The target is proteasome subunit beta.

Target sequence: MTCIVGLVHNGVTYIGADSLGSNSYMKTVRKDKKVFKLKDTPNAIVGFTSSYRMGQLLMYATGLIDPRDEPNIDHEYIVTRFIPNVIKLFEDGGFSRNHSGEKEGGVFLLGYKDKLFKIDSDYQVEEAFDNYNACGSGETYALGSLMATENTNLNPYERIRLALQAATKFAVGVEPPFYIINTKDDEVVEYKN

Starting binder sequence: HRIAEYFLNLDDPEDREEDEQLERIIREAGPSDDIAAAAMVGAFAYERLRRRAEANGDDDDDDDDDDDAGLSLDERVRRIVARFLN

All structures and binding effects described here are inferred by computation, not observed in experiments.

## Mutant 1

Q21R replaces a glutamine in binder helix 2 that has no steady target contact. The predicted effect is positive, and the mutant becomes the current lead. Arg21 just reaches the target's Phe170, and binder Leu22 now packs against that ring. The longer side chain may help helix 2 settle over this aromatic residue.

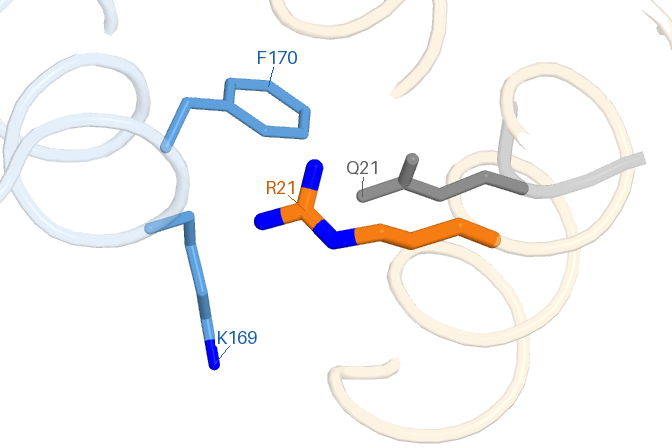
Binder substitution Q21R near target Lys169 and Phe170, with the old side chain gray, the new one orange and target residues blue. Dashes in these pictures mark polar contacts in a single prediction; the description keeps to bonds found in a majority of the models.

## Mutant 2

G42N and R50V alter binder helix 3, where Gly42 grazes the target's Gly144, Ser145 and Ala148, and Arg50 rests on its Thr140. The modelled interface deteriorates sharply, and the lead is unchanged. No reliable binding arrangement emerges. Asparagine plausibly crowds a close approach between helices, although the two substitutions are not separated.

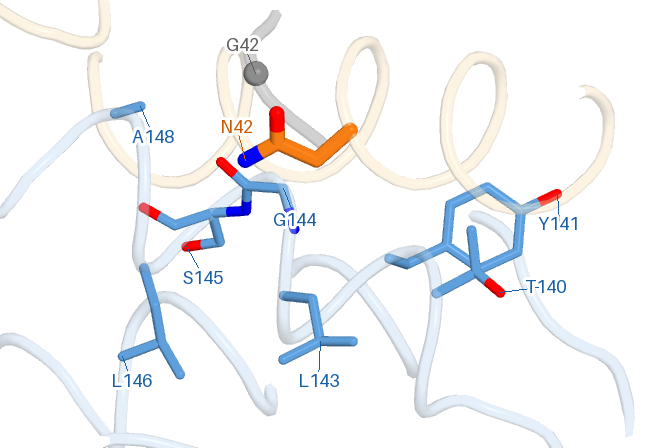
G42N, overlaid on the lead's pose, with target residues including Gly144, Ser145 and Ala148.

## Mutant 3

A43G removes a helix 3 methyl group that contacts the target's Tyr141 and Phe170. The predicted effect is neutral, so the substitution is not kept. Gly43 only brushes the target. Binder Met40 gains contact with target Gln165 and binder Glu47 hydrogen-bonds to target Thr140, while binder Ile35 loses target Thr152. These changes may cancel out.

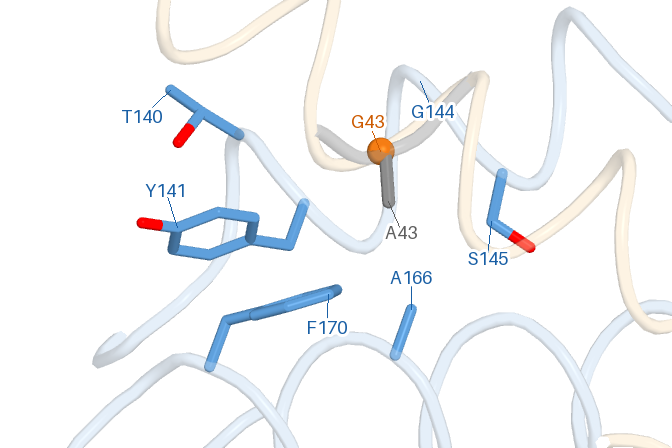
A43G with target residues including Tyr141, Gly144, Ser145 and Phe170.

## Mutant 4

R21Y and D74W introduce aromatic side chains. Binder Arg21 lightly touches target Phe170, while Asp74, in helix 4, lies against target Met147 and near the like-charged Asp130. The predicted effect is strongly negative, and the lead stands. The binder cannot be placed with confidence. Either ring may be too bulky for its site, but the cause is unresolved.

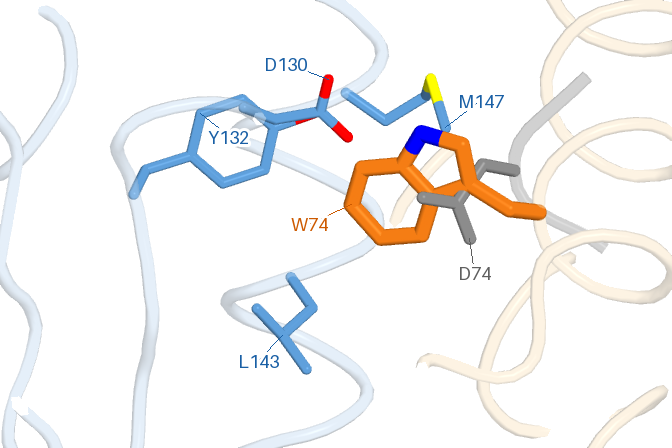
D74W with target Asp130, Tyr132, Leu143 and Met147.

## Mutant 5

E47H and D74P replace two acidic binder residues. Glu47, in helix 3, contacts the target's Thr140 and Tyr141, and Asp74 sits by its Met147 and Asp130. The modelled interface improves, and both substitutions enter the lead. His47 hydrogen-bonds to Thr140 and Tyr141 and packs on the tyrosine, while Pro74 retains the Met147 contact without a charge next to Asp130. Binder Ile35 loses target Thr152. Better polar pairing and relief of repulsion could each explain the gain.

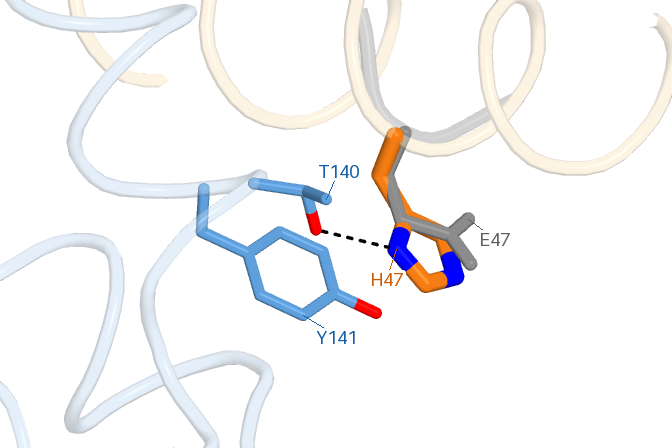
E47H with target Thr140 and Tyr141.

## Mutant 6

This mutant combines R21N, I25N, A39I and F44T. Binder Arg21 skims the target's Lys169 and Phe170, Ile25 and Phe44 pack against Phe170, and Ala39, in helix 3, meets target Leu162. A large deterioration is predicted, and none of the substitutions is kept. No dependable pose remains. Small polar residues may cover Phe170 poorly, and isoleucine may overfill position 39.

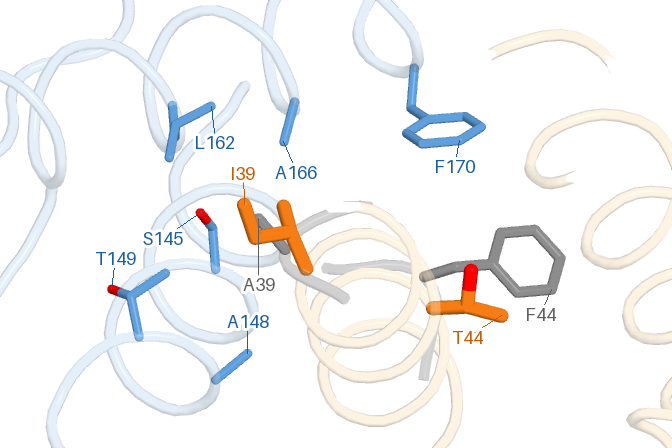
A39I and F44T with target residues including Ser145, Leu162 and Phe170.

## Mutant 7

A39M and V77I enlarge binder residues that contact the target's Leu162 and Met147, respectively. The modelled interface deteriorates severely, leaving the lead as it is. Docking is again uncertain. Both mutants with a larger residue 39 fare badly, which suggests limited room there, though a contribution from Ile77 in helix 4 cannot be excluded.

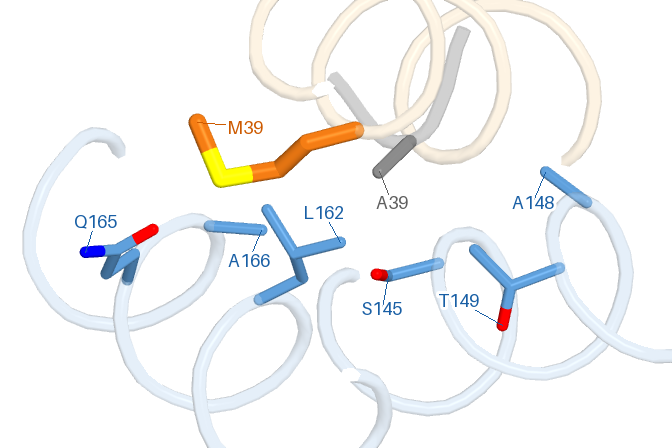
A39M with target residues including Ser145, Ala148, Thr149 and Leu162.

## Mutant 8

I25A, A43G, F44M and D58G are made together. Binder Ile25, Ala43 and Phe44 all contact target Phe170, Ala43 also meets target Tyr141, and Asp58 lies in a loop without steady target contact. The predicted effect is positive, and all four are carried forward.

Ala25 still touches Phe170, Met44 packs on both aromatic rings, and Gly43 makes only light contact. Binder Arg21 now packs on Phe170 and hydrogen-bonds to its backbone, and binder Glu28 forms a salt bridge with target Lys169, although binder Leu22 loosens from Phe170. Smaller or more flexible nonpolar residues may allow a closer fit. A43G alone is neutral on an earlier lead, and no single substitution can be credited.

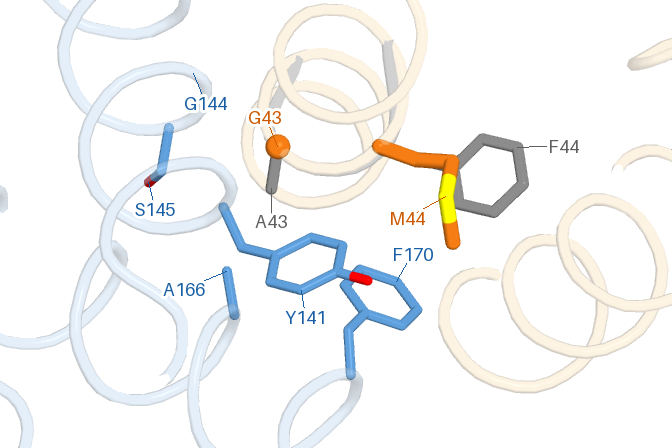
A43G and F44M with target residues including Tyr141 and Phe170.

## Mutant 9

L22D and A39M change binder Leu22, at the edge of target Phe170, and Ala39, which sits against target Ser145 and Leu162. For this pair the predicted effect is strongly negative, and the lead is retained. No convincing complex forms in the model. The recurrence of this result with Met39 supports crowding, though a carboxylate near Phe170 may also be costly.

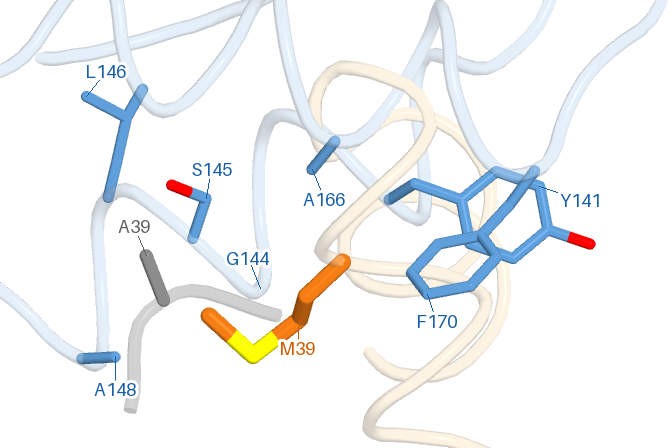
A39M, overlaid on the lead's pose, with target residues including Ser145, Ala148 and Ala166.

## Mutant 10

R50V and V81S affect binder helices 3 and 4. Arg50 forms a salt bridge with target Glu139 and packs on Thr140, while Val81 contacts target Ala148. The modelled interface deteriorates, and neither substitution is adopted.

Val50 and Ser81 keep those packing partners, but the salt bridge disappears. Binder Ala39 and His47 lose packing on target Ser145 and Thr140, while binder Val77 and Arg78 gain it on target Gly144 and Met147. Serine may suit the nonpolar site poorly, and valine is a weak helix former. Because a pose survives with Val50, G42N is the likelier cause of the collapse in mutant 2.

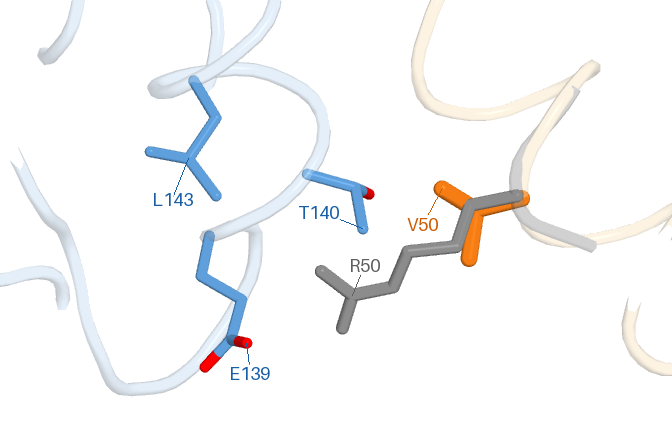
R50V with target Glu139, Thr140 and Leu143.

## Mutant 11

R27E reverses the charge of a binder helix 2 residue with no steady target contact. The predicted effect is negligible, and the lead stays the same. Glu27 also makes no lasting contact, consistent with a position outside the interface.

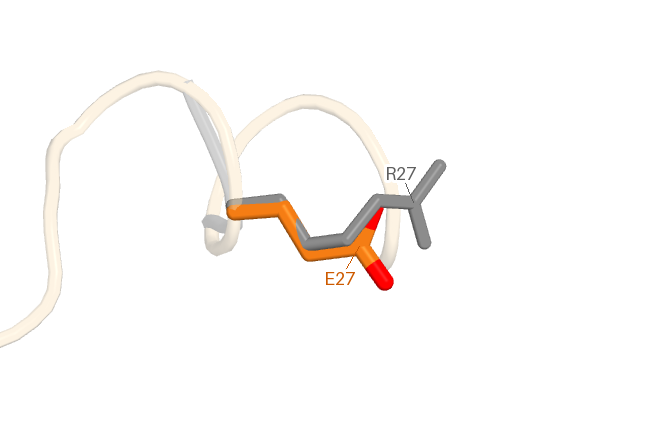
R27E, with no target residue close enough to be drawn.

## Mutant 12

L22F, A25I and E28L alter binder helix 2, and R50Y alters helix 3. Leu22 grazes target Phe170, Ala25 packs on it, and Glu28 and Arg50 pair with target Lys169 and Glu139, respectively. The modelled interface deteriorates markedly, so the mutant is set aside.

Phe22 packs on Phe170 and Tyr50 on Thr140, but Ile25 and Leu28 have no steady target contact, and both salt bridges are gone. Binder Arg21 loses its hold on Phe170, and binder Ala39 leaves target Ser145. Since Ile25 contacts the target in earlier leads, the combination, rather than isoleucine itself, probably displaces helix 2.

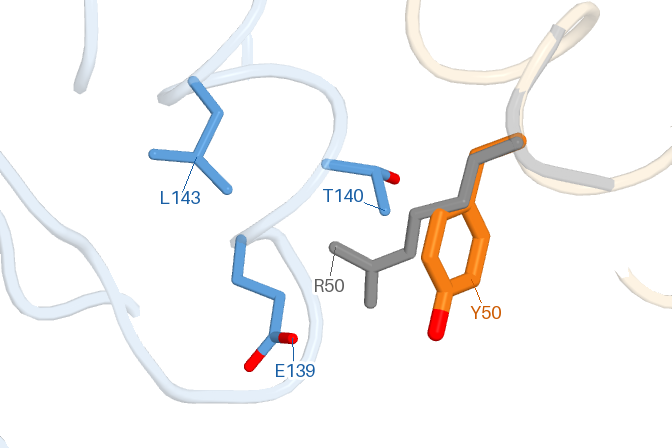
R50Y with target Glu139, Thr140 and Leu143.

## Mutant 13

D19A and R27E change binder helix 2 residues that lack steady target contacts. Here the predicted effect is positive, and the pair joins the lead. Neither new residue engages the target, but binder Ala25 gains contact with target Lys169 while binder Met44 loses target Tyr141. R27E alone is neutral, which points to D19A or the combination. The contacts do not explain the gain; alanine may stabilize the helix.

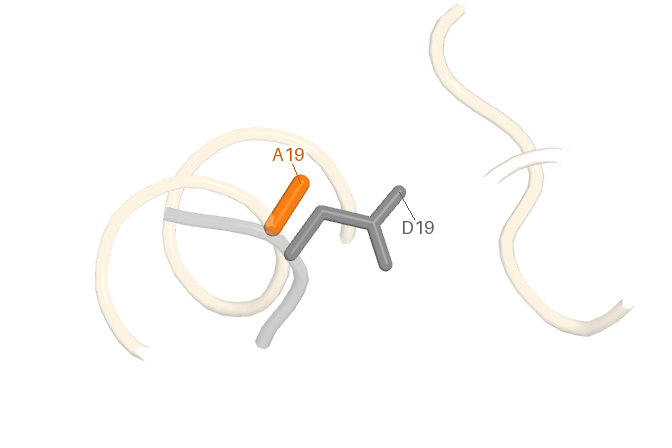
D19A, with no target residue close enough to be drawn.

## Mutant 14

S32G replaces a binder loop serine that has no lasting contact with the target. The modelled interface is essentially unchanged, and the lead keeps Ser32. Gly32 likewise stays clear of the target, so this position appears to contribute little.

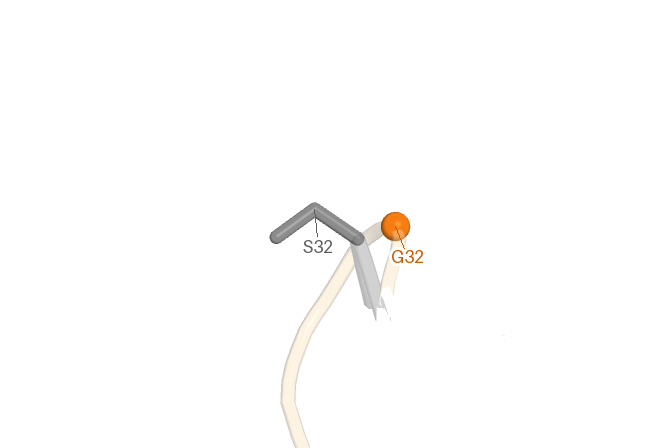
S32G, with no target residue close enough to be drawn.

## Mutant 15

R50Q and D63A replace binder Arg50, which engages target Glu139 and Thr140, and Asp63, a loop residue without steady target contact. The predicted effect is neutral, and neither is carried forward. Gln50 keeps the Thr140 packing without the salt bridge, and Ala63 remains off the interface. The bridge therefore seems dispensable, and its loss alone is unlikely to explain mutants 10 and 12.

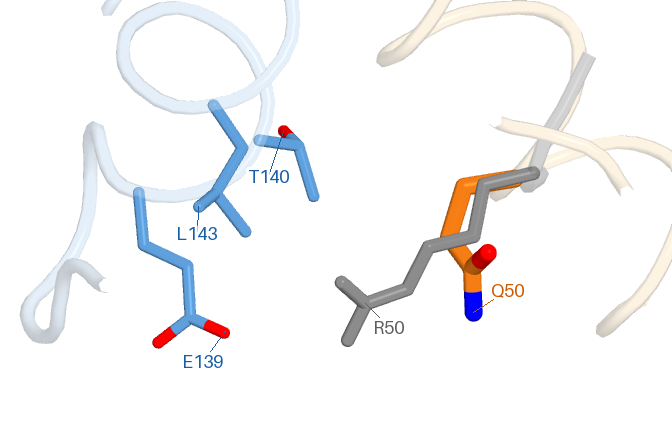
R50Q with target Glu139, Thr140 and Leu143.

## Final design and target preferences

The best design is mutant 13, which carries D19A, Q21R, I25A, R27E, A43G, F44M, E47H, D58G and D74P. Its modelled interface is confident and far better than that of the starting binder.

Final binder sequence: HRIAEYFLNLDDPEDREEAERLERAIEEAGPSDDIAAAAMVGGMAYHRLRRRAEANGGDDDDDDDDDDAGLSLPERVRRIVARFLN

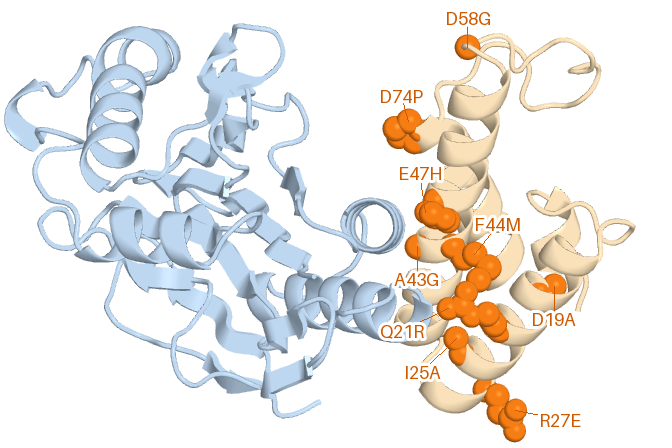
The final complex, with the target pale blue, the binder pale orange and side chains that differ from the start as orange spheres.

The predictions favor compact or flexible nonpolar cover for the target's Phe170, supplied by binder Ala25, Met40 and Met44. At its edge, binder Arg21 hydrogen-bonds to the backbone of target Lys169 and Phe170, and binder Glu28 pairs with the Lys169 side chain.

Along helix 3, they favor small residues at binder positions 39 and 42, and histidine at 47 to hydrogen-bond with target Thr140 and Tyr141. Position 43 accepts alanine or glycine, and position 50 arginine or glutamine. In helix 4, binder Pro74, Val77 and Val81 provide nonpolar contact with target Met147 and Ala148, and binder Arg78 pairs with target Asp130 and Glu150. Binder Ile35, against target Thr152 and Leu154, and Tyr46, against target Thr140, Leu143, Gly144 and Met147, also carry the interface, but like Met40 and Arg78 they are never varied.

The predictions disfavor bulk at binder positions 39 and 42, small polar replacements around target Phe170 or Ala148, and possibly an acid or a large ring at binder position 74. These warnings remain tentative because each rests on mutants with several substitutions.